Target, the folate-pathway enzyme 2-amino-4-hydroxy-6-hydroxymethyldihydropteridine pyrophosphokinase from Saprospirales bacterium: MAIAHIHIGTNQGDLANNLRTAIDKLRSKGNILDKSHIYETEAWGKVDQPNYYNMAVTYETKLDPYALLQLVNEIEDELGRVRKEKWGERIIDLDVITYDDKVISDEKLTIPHKHMAERNFVLVPMIEIAGEWIHPVKDKTIDELYIECLDTCDVILIDKTI

Starting design, a nanobody numbered sequentially along the chain shown: QVQLVESGGGLVQAGDSLRLSCAASGRAFLYTAMGWFRQALGKEREFVAVISYSEKITYYTDSVKGRFTISRDNAKNTVYLQMNSLKPEDTAVYYCARVFGLLLLLRTGEVLADYWGQGTQVTVSS

Structure prediction before any mutation:
């Protein structure tokens, strides 16, 4: 059994229900050991984009890193896209952030996640469930990465439970 | 559901020692800090002590420094508070909780905690 951390984000449709559905699909293939609260962030770019809901989970799995990547991609595909176009907005985004203390860097997969240390919407939920996890390349805890992070994105706790 | 269960409280005399335990029911709190808090009758809950997951960082409220020691056994999913030289003003219900954002706590004093246990009463008589 391995311990992975997965970020889940959504800004299309019924945001809380999208998170709940993604968690249920993950639970069918492994164990959710912990879940963060939901955090709201503004979307960058176009003026009229809706805010994101973000959360992180601690996921216990027998899947290896590549099989886990395949699972999260399958969950994204099952929930689909707005307008069902190839480049349309996804209803849900799932990212594998960590997989035990492994370091993987190839064309298919980068673990720990390539951009985790630069994104408040990843770091803040991760602080809640794994703040003292040590990044095996940067040799810093999630707490330390957050303190050093230059991202100015506001991450606002939402009083909802899923 | 995750539950934290405190034990080890009781009635003691000033100057005595007690050891509190906090056990997590059915799982470990991986990669997170754990803390002790207390609430005296008619007062708000206050921070007492925190320990990092690595056990290398501890922090205490001023009134207990040098008298109380927080420790943890990650293999047993248990956190302890050794309370020495107890005073009547230490009388309170003691709670354990998961503490997140440990470095923010150390920088700002802000405490973020959840998964509160039921508490254990400590009463220190003169």
């Amino acid at each position: 059994m391995a311990i992975a951390h997965i970020h889940i984000g959504t800004n299309q449709g019924d945001l809380a229900n999208n998170l709940r559905t993604a968690i249920d699909k993950l639970r069918s293939k492994g164990n959710i050991l912990d879940k963060s609260h939901i955090y709201e962030t503004e979307a960058w770019g176009k003026v009229d984009q809706p805010n994101y809901y973000n959360m992180a989970v601690t996921y216990e799995t027998k899947l290896d890193p590549y099989a886990l990547l395949q699972l999260v991609n399958e969950i994204e595909d099952e929930l689909g896209r707005v307008r069902k176009e190839k480049w349309g907005e996804r209803i849900i985004d799932l990212d594998v952030i960590t997989y035990d203390d492994k370091v993987i860097s190839d064309e298919k997969l980068t673990i720990p996640h390539k951009h985790m240390a630069e994104r408040n919407f990843v770091l803040v939920p991760m602080i809640e469930i794994a703040g003292e996890w040590i990044h095996p390349v940067k040799d810093k805890t999630i707490d330390e990465l957050y303190i050093e992070c230059l991202d100015t994105c506001d991450v606002i706790l939402i009083d909802k439970t899923i | 559901q995750v539950q934290l269960v405190e034990s080890g409280g009781g009635l003691v005399q000033a100057g005595d020692s007690l050891r509190l335990s906090c056990a997590a029911s059915g799982r470990a709190f991986l990669y997170t800090a754990m803390g002790w808090f207390r609430q005296a009758l008619g007062k708000e809950r206050e921070f007492v002590a925190v320990i990092s997951y690595s056990e290398k960082i501890t922090y205490y409220t001023d009134s207990v420094k040098g008298r109380f020691t927080i420790s943890r056994d990650n293999a047993k999913n248990t956190v302890y508070l050794q309370m020495n030289s107890l005073k009547p003003e230490d009388t309170a219900v003691y709670y354990c909780a998961r503490v997140f954002g440990l470095l923010l706590l150390l920088r700002t004093g802000e405490v973020l905690a959840d998964y509160w246990g039921q508490g254990t009463q400590v009463t220190v008589s003169s």

The modelled site on the target combines three kinds of surface. Ile3, His5, Leu33 and Asp34 lie in strands; Ala130, Gly131, Glu132 and Trp133 form a loop; Ile127, Glu128, Asp143, Glu144 and Ile147 lie in helices. It is therefore greasy in patches and rich in negative charge.

The binder meets it mainly with CDR1 and CDR3. In CDR1, Leu30 packs against target Ile3, and Tyr31 sits among His5, Ala130 and Trp133. In CDR3, Arg98 forms salt bridges with Asp34 and Glu128, while Phe100 and Leu103 cover the helices. Tyr53, in CDR2, meets Glu132.

Structures and changes in binding alike are computed predictions; no measurement has confirmed them.

## Mutant 1: positions 98, 100 and 103

This CDR3 mutant carries aspartate in place of Arg98, tyrosine in place of Phe100 and phenylalanine in place of Leu103. It ranks worse than the starting design, which remains the working design. Arg98 originally pairs with target Asp34 and Glu128, Phe100 packs on Ile127 and Glu128, and Leu103 packs on Asp143, Glu144 and Ile147. The mutant's own contacts cannot be modelled reliably. Placing a negative charge near two acidic target residues probably hurts, but the three mutations are not separated.

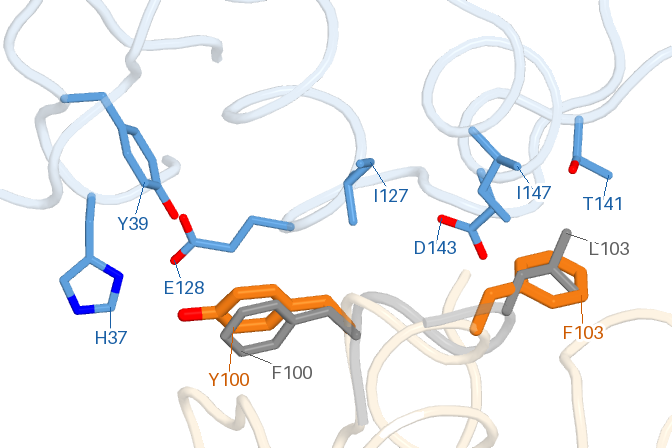
Phenylalanine in place of Leu103 and tyrosine in place of Phe100, laid onto the earlier pose, with old side chains gray, new ones orange and target residues, including Ile127, Glu128, Asp143 and Ile147, blue. In every panel, a dashed line is a polar contact in that particular model; the discussion ignores those that don't recur across predictions.

## Mutant 2: position 100

Here isoleucine takes the place of Phe100 in CDR3. The modelled interface improves, and the mutation is carried forward. Phe100 packs on target Ile127 and Glu128; Ile100 keeps only the Glu128 contact. Elsewhere, binder Arg27 exchanges its contacts with Leu33 and Asp34 for a salt bridge with Glu60. This looks more like a trade than a gain, so the contacts do not clearly explain the preference.

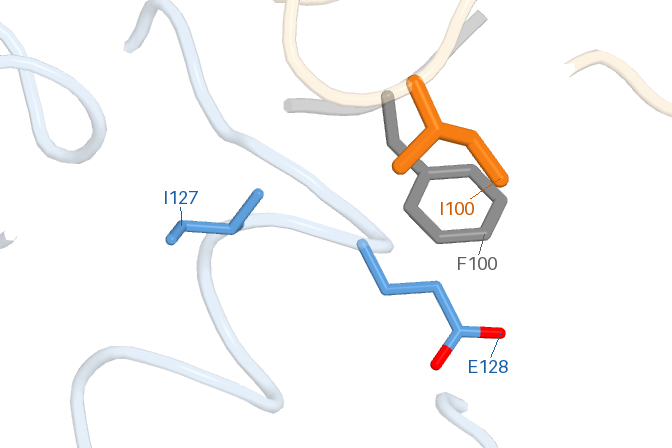
Isoleucine in place of Phe100, with target Ile127 and Glu128.

## Mutant 3: position 31

The mutation is serine in place of Tyr31 in CDR1. It is predicted to be strongly harmful, and the working design is unchanged. Tyr31 packs on target His5, Ala130 and Trp133, while its backbone hydrogen-bonds with the backbone of Gly131 and Glu132. No dependable placement emerges for Ser31. The likely cost is the loss of a large aromatic side chain, since serine is too small to cover the same surface.

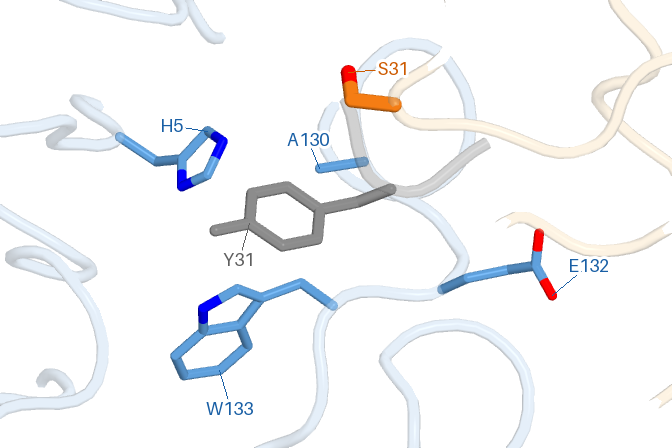
Serine in place of Tyr31, laid onto the earlier pose, with target His5, Ala130, Glu132 and Trp133.

## Mutant 4: position 31

Leucine now replaces Tyr31. The calculation strongly disfavors this mutant too, so Tyr31 stays. Leucine is hydrophobic and fairly large, yet the model cannot settle its contacts with the target. Taken with the serine result, this suggests that greasiness alone does not replace the aromatic ring beside His5, Ala130 and Trp133.

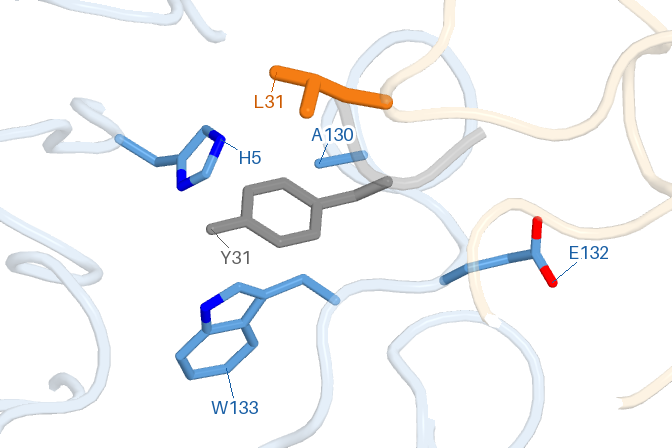
Leucine in place of Tyr31, laid onto the earlier pose, with target His5, Ala130, Glu132 and Trp133.

## Mutant 5: positions 30, 52 and 107

This mutant combines aspartate in place of Leu30 (CDR1), leucine in place of Ser52 (CDR2) and isoleucine in place of Arg107 (CDR3). It is a far poorer predicted binder, and none of the three is kept. Leu30 packs on target Ile3, whereas Ser52 and Arg107 make only slight contact with Glu132 and Ile147. The new contacts are uncertain. A charged aspartate beside Ile3 is a plausible cause, though the combination cannot prove it.

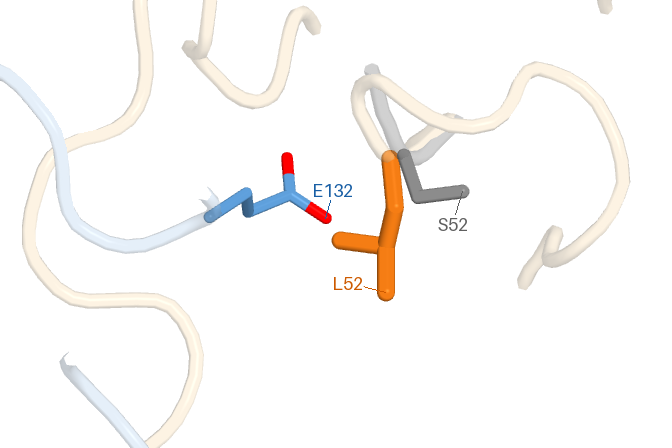
Leucine in place of Ser52, laid onto the earlier pose, with target Glu132.

## Mutant 6: position 32

Valine replaces Thr32 in CDR1. The mutation is predicted to be harmless, ranking about level with the working design, which is retained. Thr32 lightly touches the target from Glu128 to Glu132; Val32 packs more definitely on Ile129. That extra hydrophobic contact apparently adds little overall.

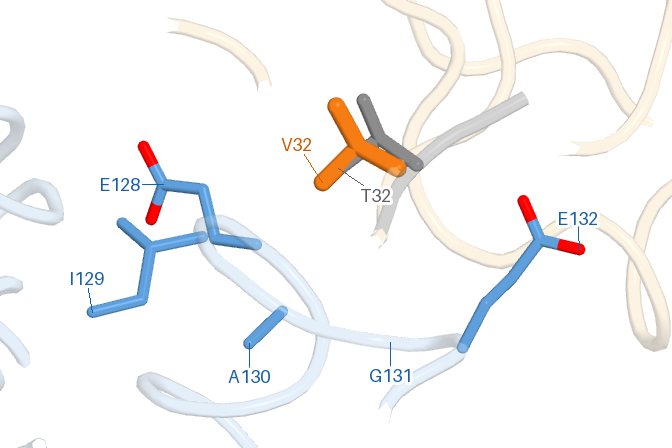
Valine in place of Thr32, with target residues Glu128, Ile129, Ala130, Gly131 and Glu132.

## Mutant 7: positions 31, 33 and 52

Glycine replaces Tyr31, Ala33 and Ser52 together. The modelled interface deteriorates severely, and all three original residues stay. Tyr31 supplies the aromatic packing already described, the backbone of Ala33 hydrogen-bonds to target Glu132, and Ser52 grazes that same residue. None of these contacts can be placed confidently in the mutant. Loss of the Tyr31 side chain fits the earlier results at this position, but the other two glycines may contribute.

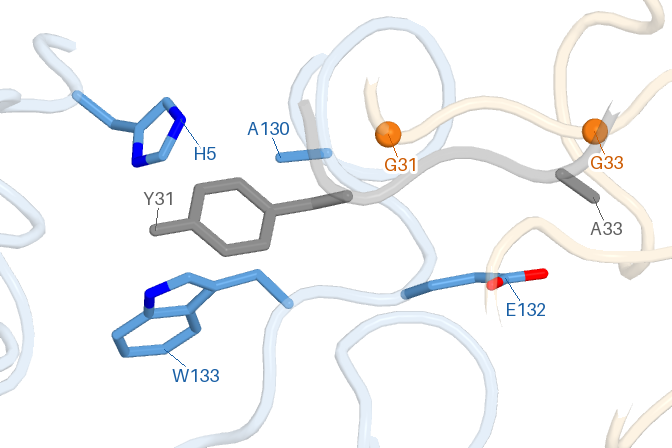
Glycine in place of Tyr31 and Ala33, with target His5, Ala130, Glu132 and Trp133.

## Mutant 8: positions 32, 53 and 101

Asparagine replaces both Thr32 and Tyr53, and leucine replaces Gly101 in CDR3. This mutant ranks far worse, leaving the working design as it was. Tyr53 packs on target Glu132 and also hydrogen-bonds to it through its backbone; Thr32 and Gly101 make only light contacts. The model offers no trustworthy replacement contacts. Asparagine has less surface than tyrosine for packing, which may matter, but the blame cannot be assigned.

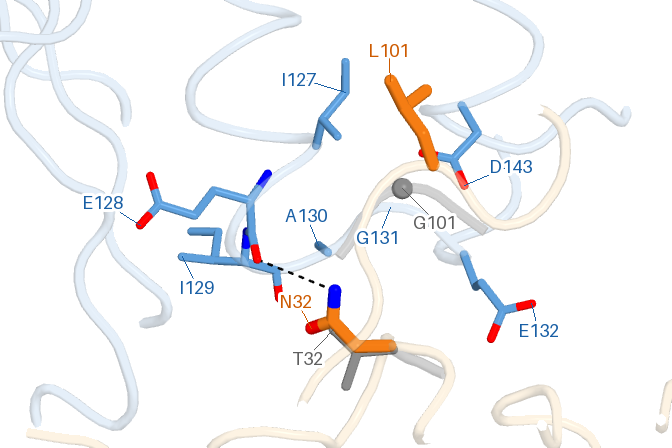
Asparagine in place of Thr32 and leucine in place of Gly101, with target residues Ile127 to Glu132 and Asp143.

## Mutant 9: position 30

Glutamine replaces Leu30. The calculation heavily disfavors the mutation, and Leu30 remains. Leucine packs on target Ile3, while the position of Gln30 is unresolved. With only one mutation, the result is easier to read: a polar side chain probably suits this hydrophobic contact poorly.

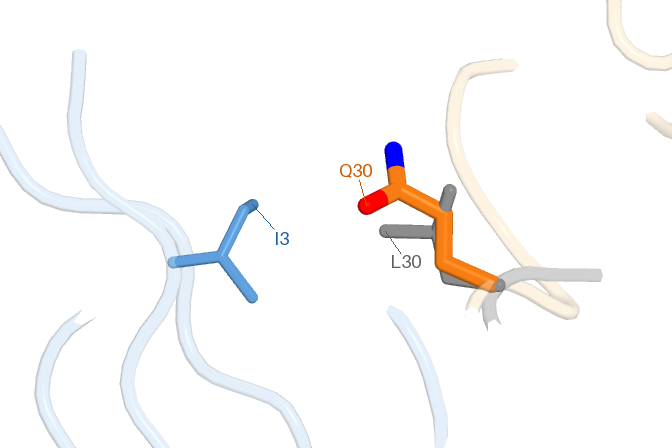
Glutamine in place of Leu30, with target Ile3.

## Mutant 10: positions 28, 102 and 103

Glycine replaces Ala28, phenylalanine replaces Leu102 and methionine replaces Leu103. This is a better predicted binder, and all three mutations enter the working design. Position 28 has no steady target contact before or after. The backbones of Phe102 and Met103 now hydrogen-bond to target Asp143. Met103 still packs on Asp143 and Glu144, though no longer on Ile147, while the unchanged Leu104 gains packing on Tyr146 and Ile147. These added contacts may account for the improvement, but no single mutation can claim it.

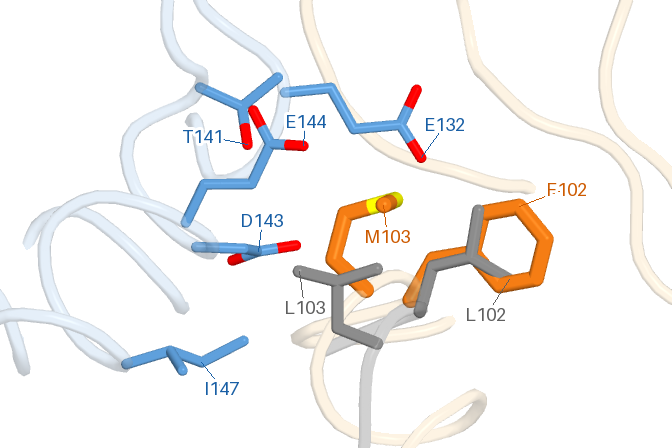
Methionine in place of Leu103 and phenylalanine in place of Leu102, with target Glu132, Thr141, Asp143, Glu144 and Ile147.

## Mutant 11: positions 54, 103 and 107

Lysine replaces Ser54, asparagine replaces Met103 and tryptophan replaces Arg107. The mutant ranks far worse and is set aside. Met103 packs on target Asp143 and Glu144, Arg107 packs on Ile147, and Ser54 only brushes Glu132. The altered contacts remain unclear. Asparagine offers less hydrophobic surface than methionine, one possible cause among three.

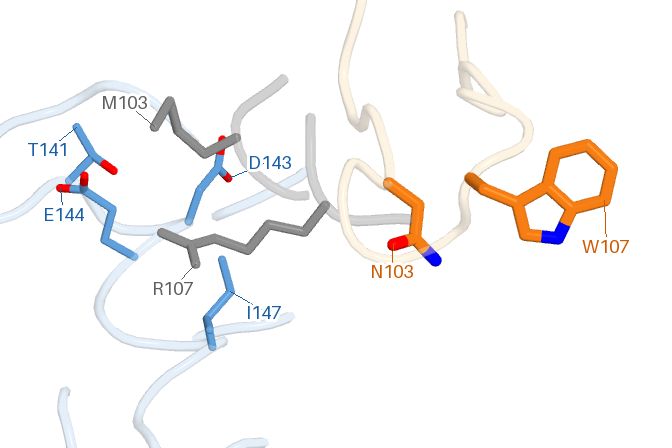
Asparagine in place of Met103 and tryptophan in place of Arg107, laid onto the earlier pose, with target Thr141, Asp143, Glu144 and Ile147.

## Mutant 12: positions 30, 104 and 105

Methionine replaces Leu30, isoleucine replaces Leu104 and phenylalanine replaces Leu105. The calculation favors this mutant, and all three mutations are carried forward. Met30 still packs on target Ile3. Ile104 keeps Ile127, Tyr146 and Ile147 and adds Asp143, whereas position 105 has no steady target contact either way. Thr32 loses its packing on Ile129. Preserved hydrophobic character at positions 30 and 104 fits the result, without showing which mutation helps.

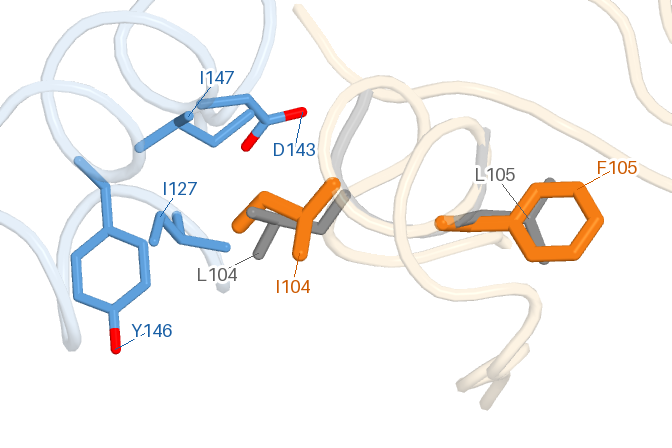
Isoleucine in place of Leu104 and phenylalanine in place of Leu105, with target Ile127, Asp143, Tyr146 and Ile147.

## Mutant 13: positions 53, 54 and 104

Tryptophan replaces Tyr53, aspartate replaces Ser54 and leucine replaces Ile104. Together they are predicted to be very harmful, and the working design stands. Trp53 retains both contacts with target Glu132, and Asp54 touches it lightly, as Ser54 did. Leu104 loses Asp143, yet Thr32 regains Ile129 and Arg98 gains contacts with Glu128. The contact changes do not explain so large a drop; negative Asp54 near negative Glu132 may contribute.

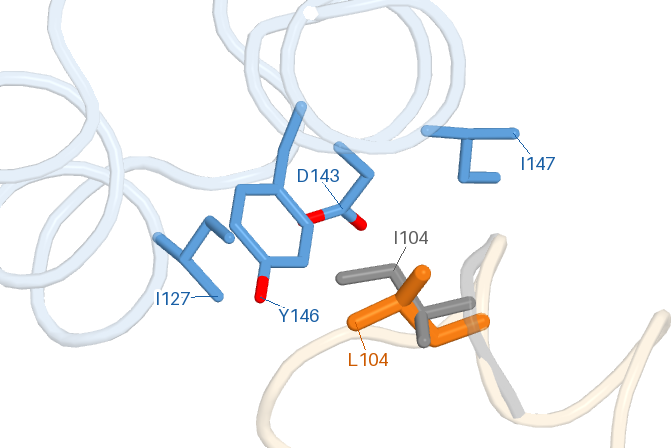
Leucine in place of Ile104, with target Ile127, Asp143, Tyr146 and Ile147.

## Mutant 14: position 53

Tryptophan replaces Tyr53 alone. This mutant ranks worse, so Tyr53 is kept. The backbone hydrogen bond to target Glu132 and the packing on it both persist, and Thr32 even gains packing on Ile129. The listed contacts therefore give no reason; the larger tryptophan may simply fit less comfortably.

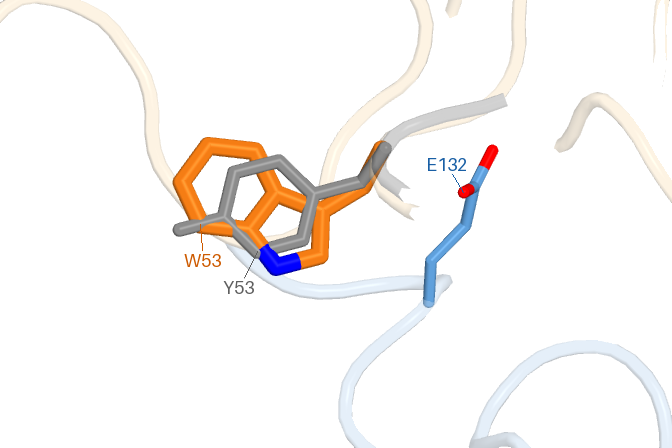
Tryptophan in place of Tyr53, with target Glu132.

## Mutant 15: position 31

Lysine replaces Tyr31. It is a far poorer predicted binder, and Tyr31 stays. Lysine is long and positively charged but lacks an aromatic ring, and its contacts cannot be assigned with confidence. The result agrees with the other replacements here: length or charge does not appear to compensate for the lost ring.

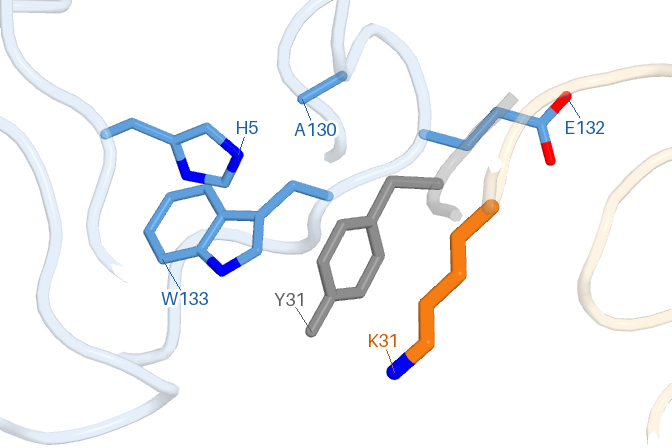
Lysine in place of Tyr31, laid onto the earlier pose, with target His5, Ala130, Glu132 and Trp133.

## The final design and its lessons

The best design is the one reached with mutant 12: QVQLVESGGGLVQAGDSLRLSCAASGRGFMYTAMGWFRQALGKEREFVAVISYSEKITYYTDSVKGRFTISRDNAKNTVYLQMNSLKPEDTAVYYCARVIGFMIFLRTGEVLADYWGQGTQVTVSS

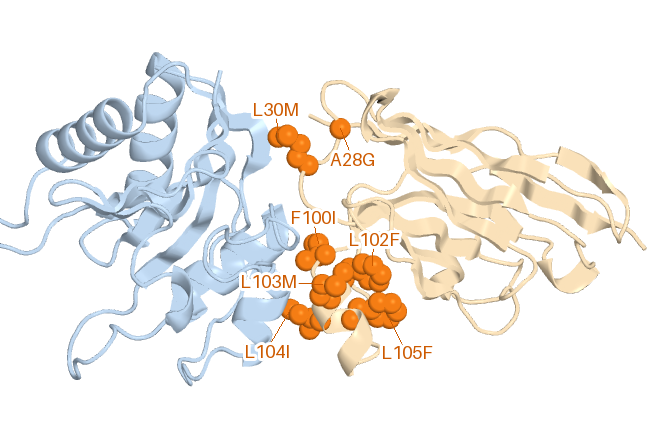
The whole final complex, with the target pale blue, the binder pale orange and the side chains that differ from the start shown as orange spheres.

It ranks far better than the starting design, although its modelled interface is only moderately confident.

The predictions favor a binder that keeps Tyr31 against His5, Ala130 and Trp133. Serine, leucine and lysine each fail badly there alone, and glycine does so in combination. Position 30 calls for a hydrophobic side chain facing Ile3: leucine and methionine are accepted, glutamine is strongly disfavored, and aspartate appears only in a poor combination. Tyr53 is preferred to tryptophan beside Glu132; asparagine there is tested only alongside other mutations.

In CDR3, isoleucine is favored over phenylalanine at position 100. Met103 and Ile104 belong to successful combinations that cover the helices, so their separate value is uncertain. Arg98 suits the acidic surface through its modelled salt bridge with Asp34, and Arg27 pairs with Glu60. Reversing the charge at position 98 looks unwise, though it is tried only with other mutations. The same caution applies to adding acidic residues near Glu132 or Glu128, where binder Asp114 already places a like charge close by.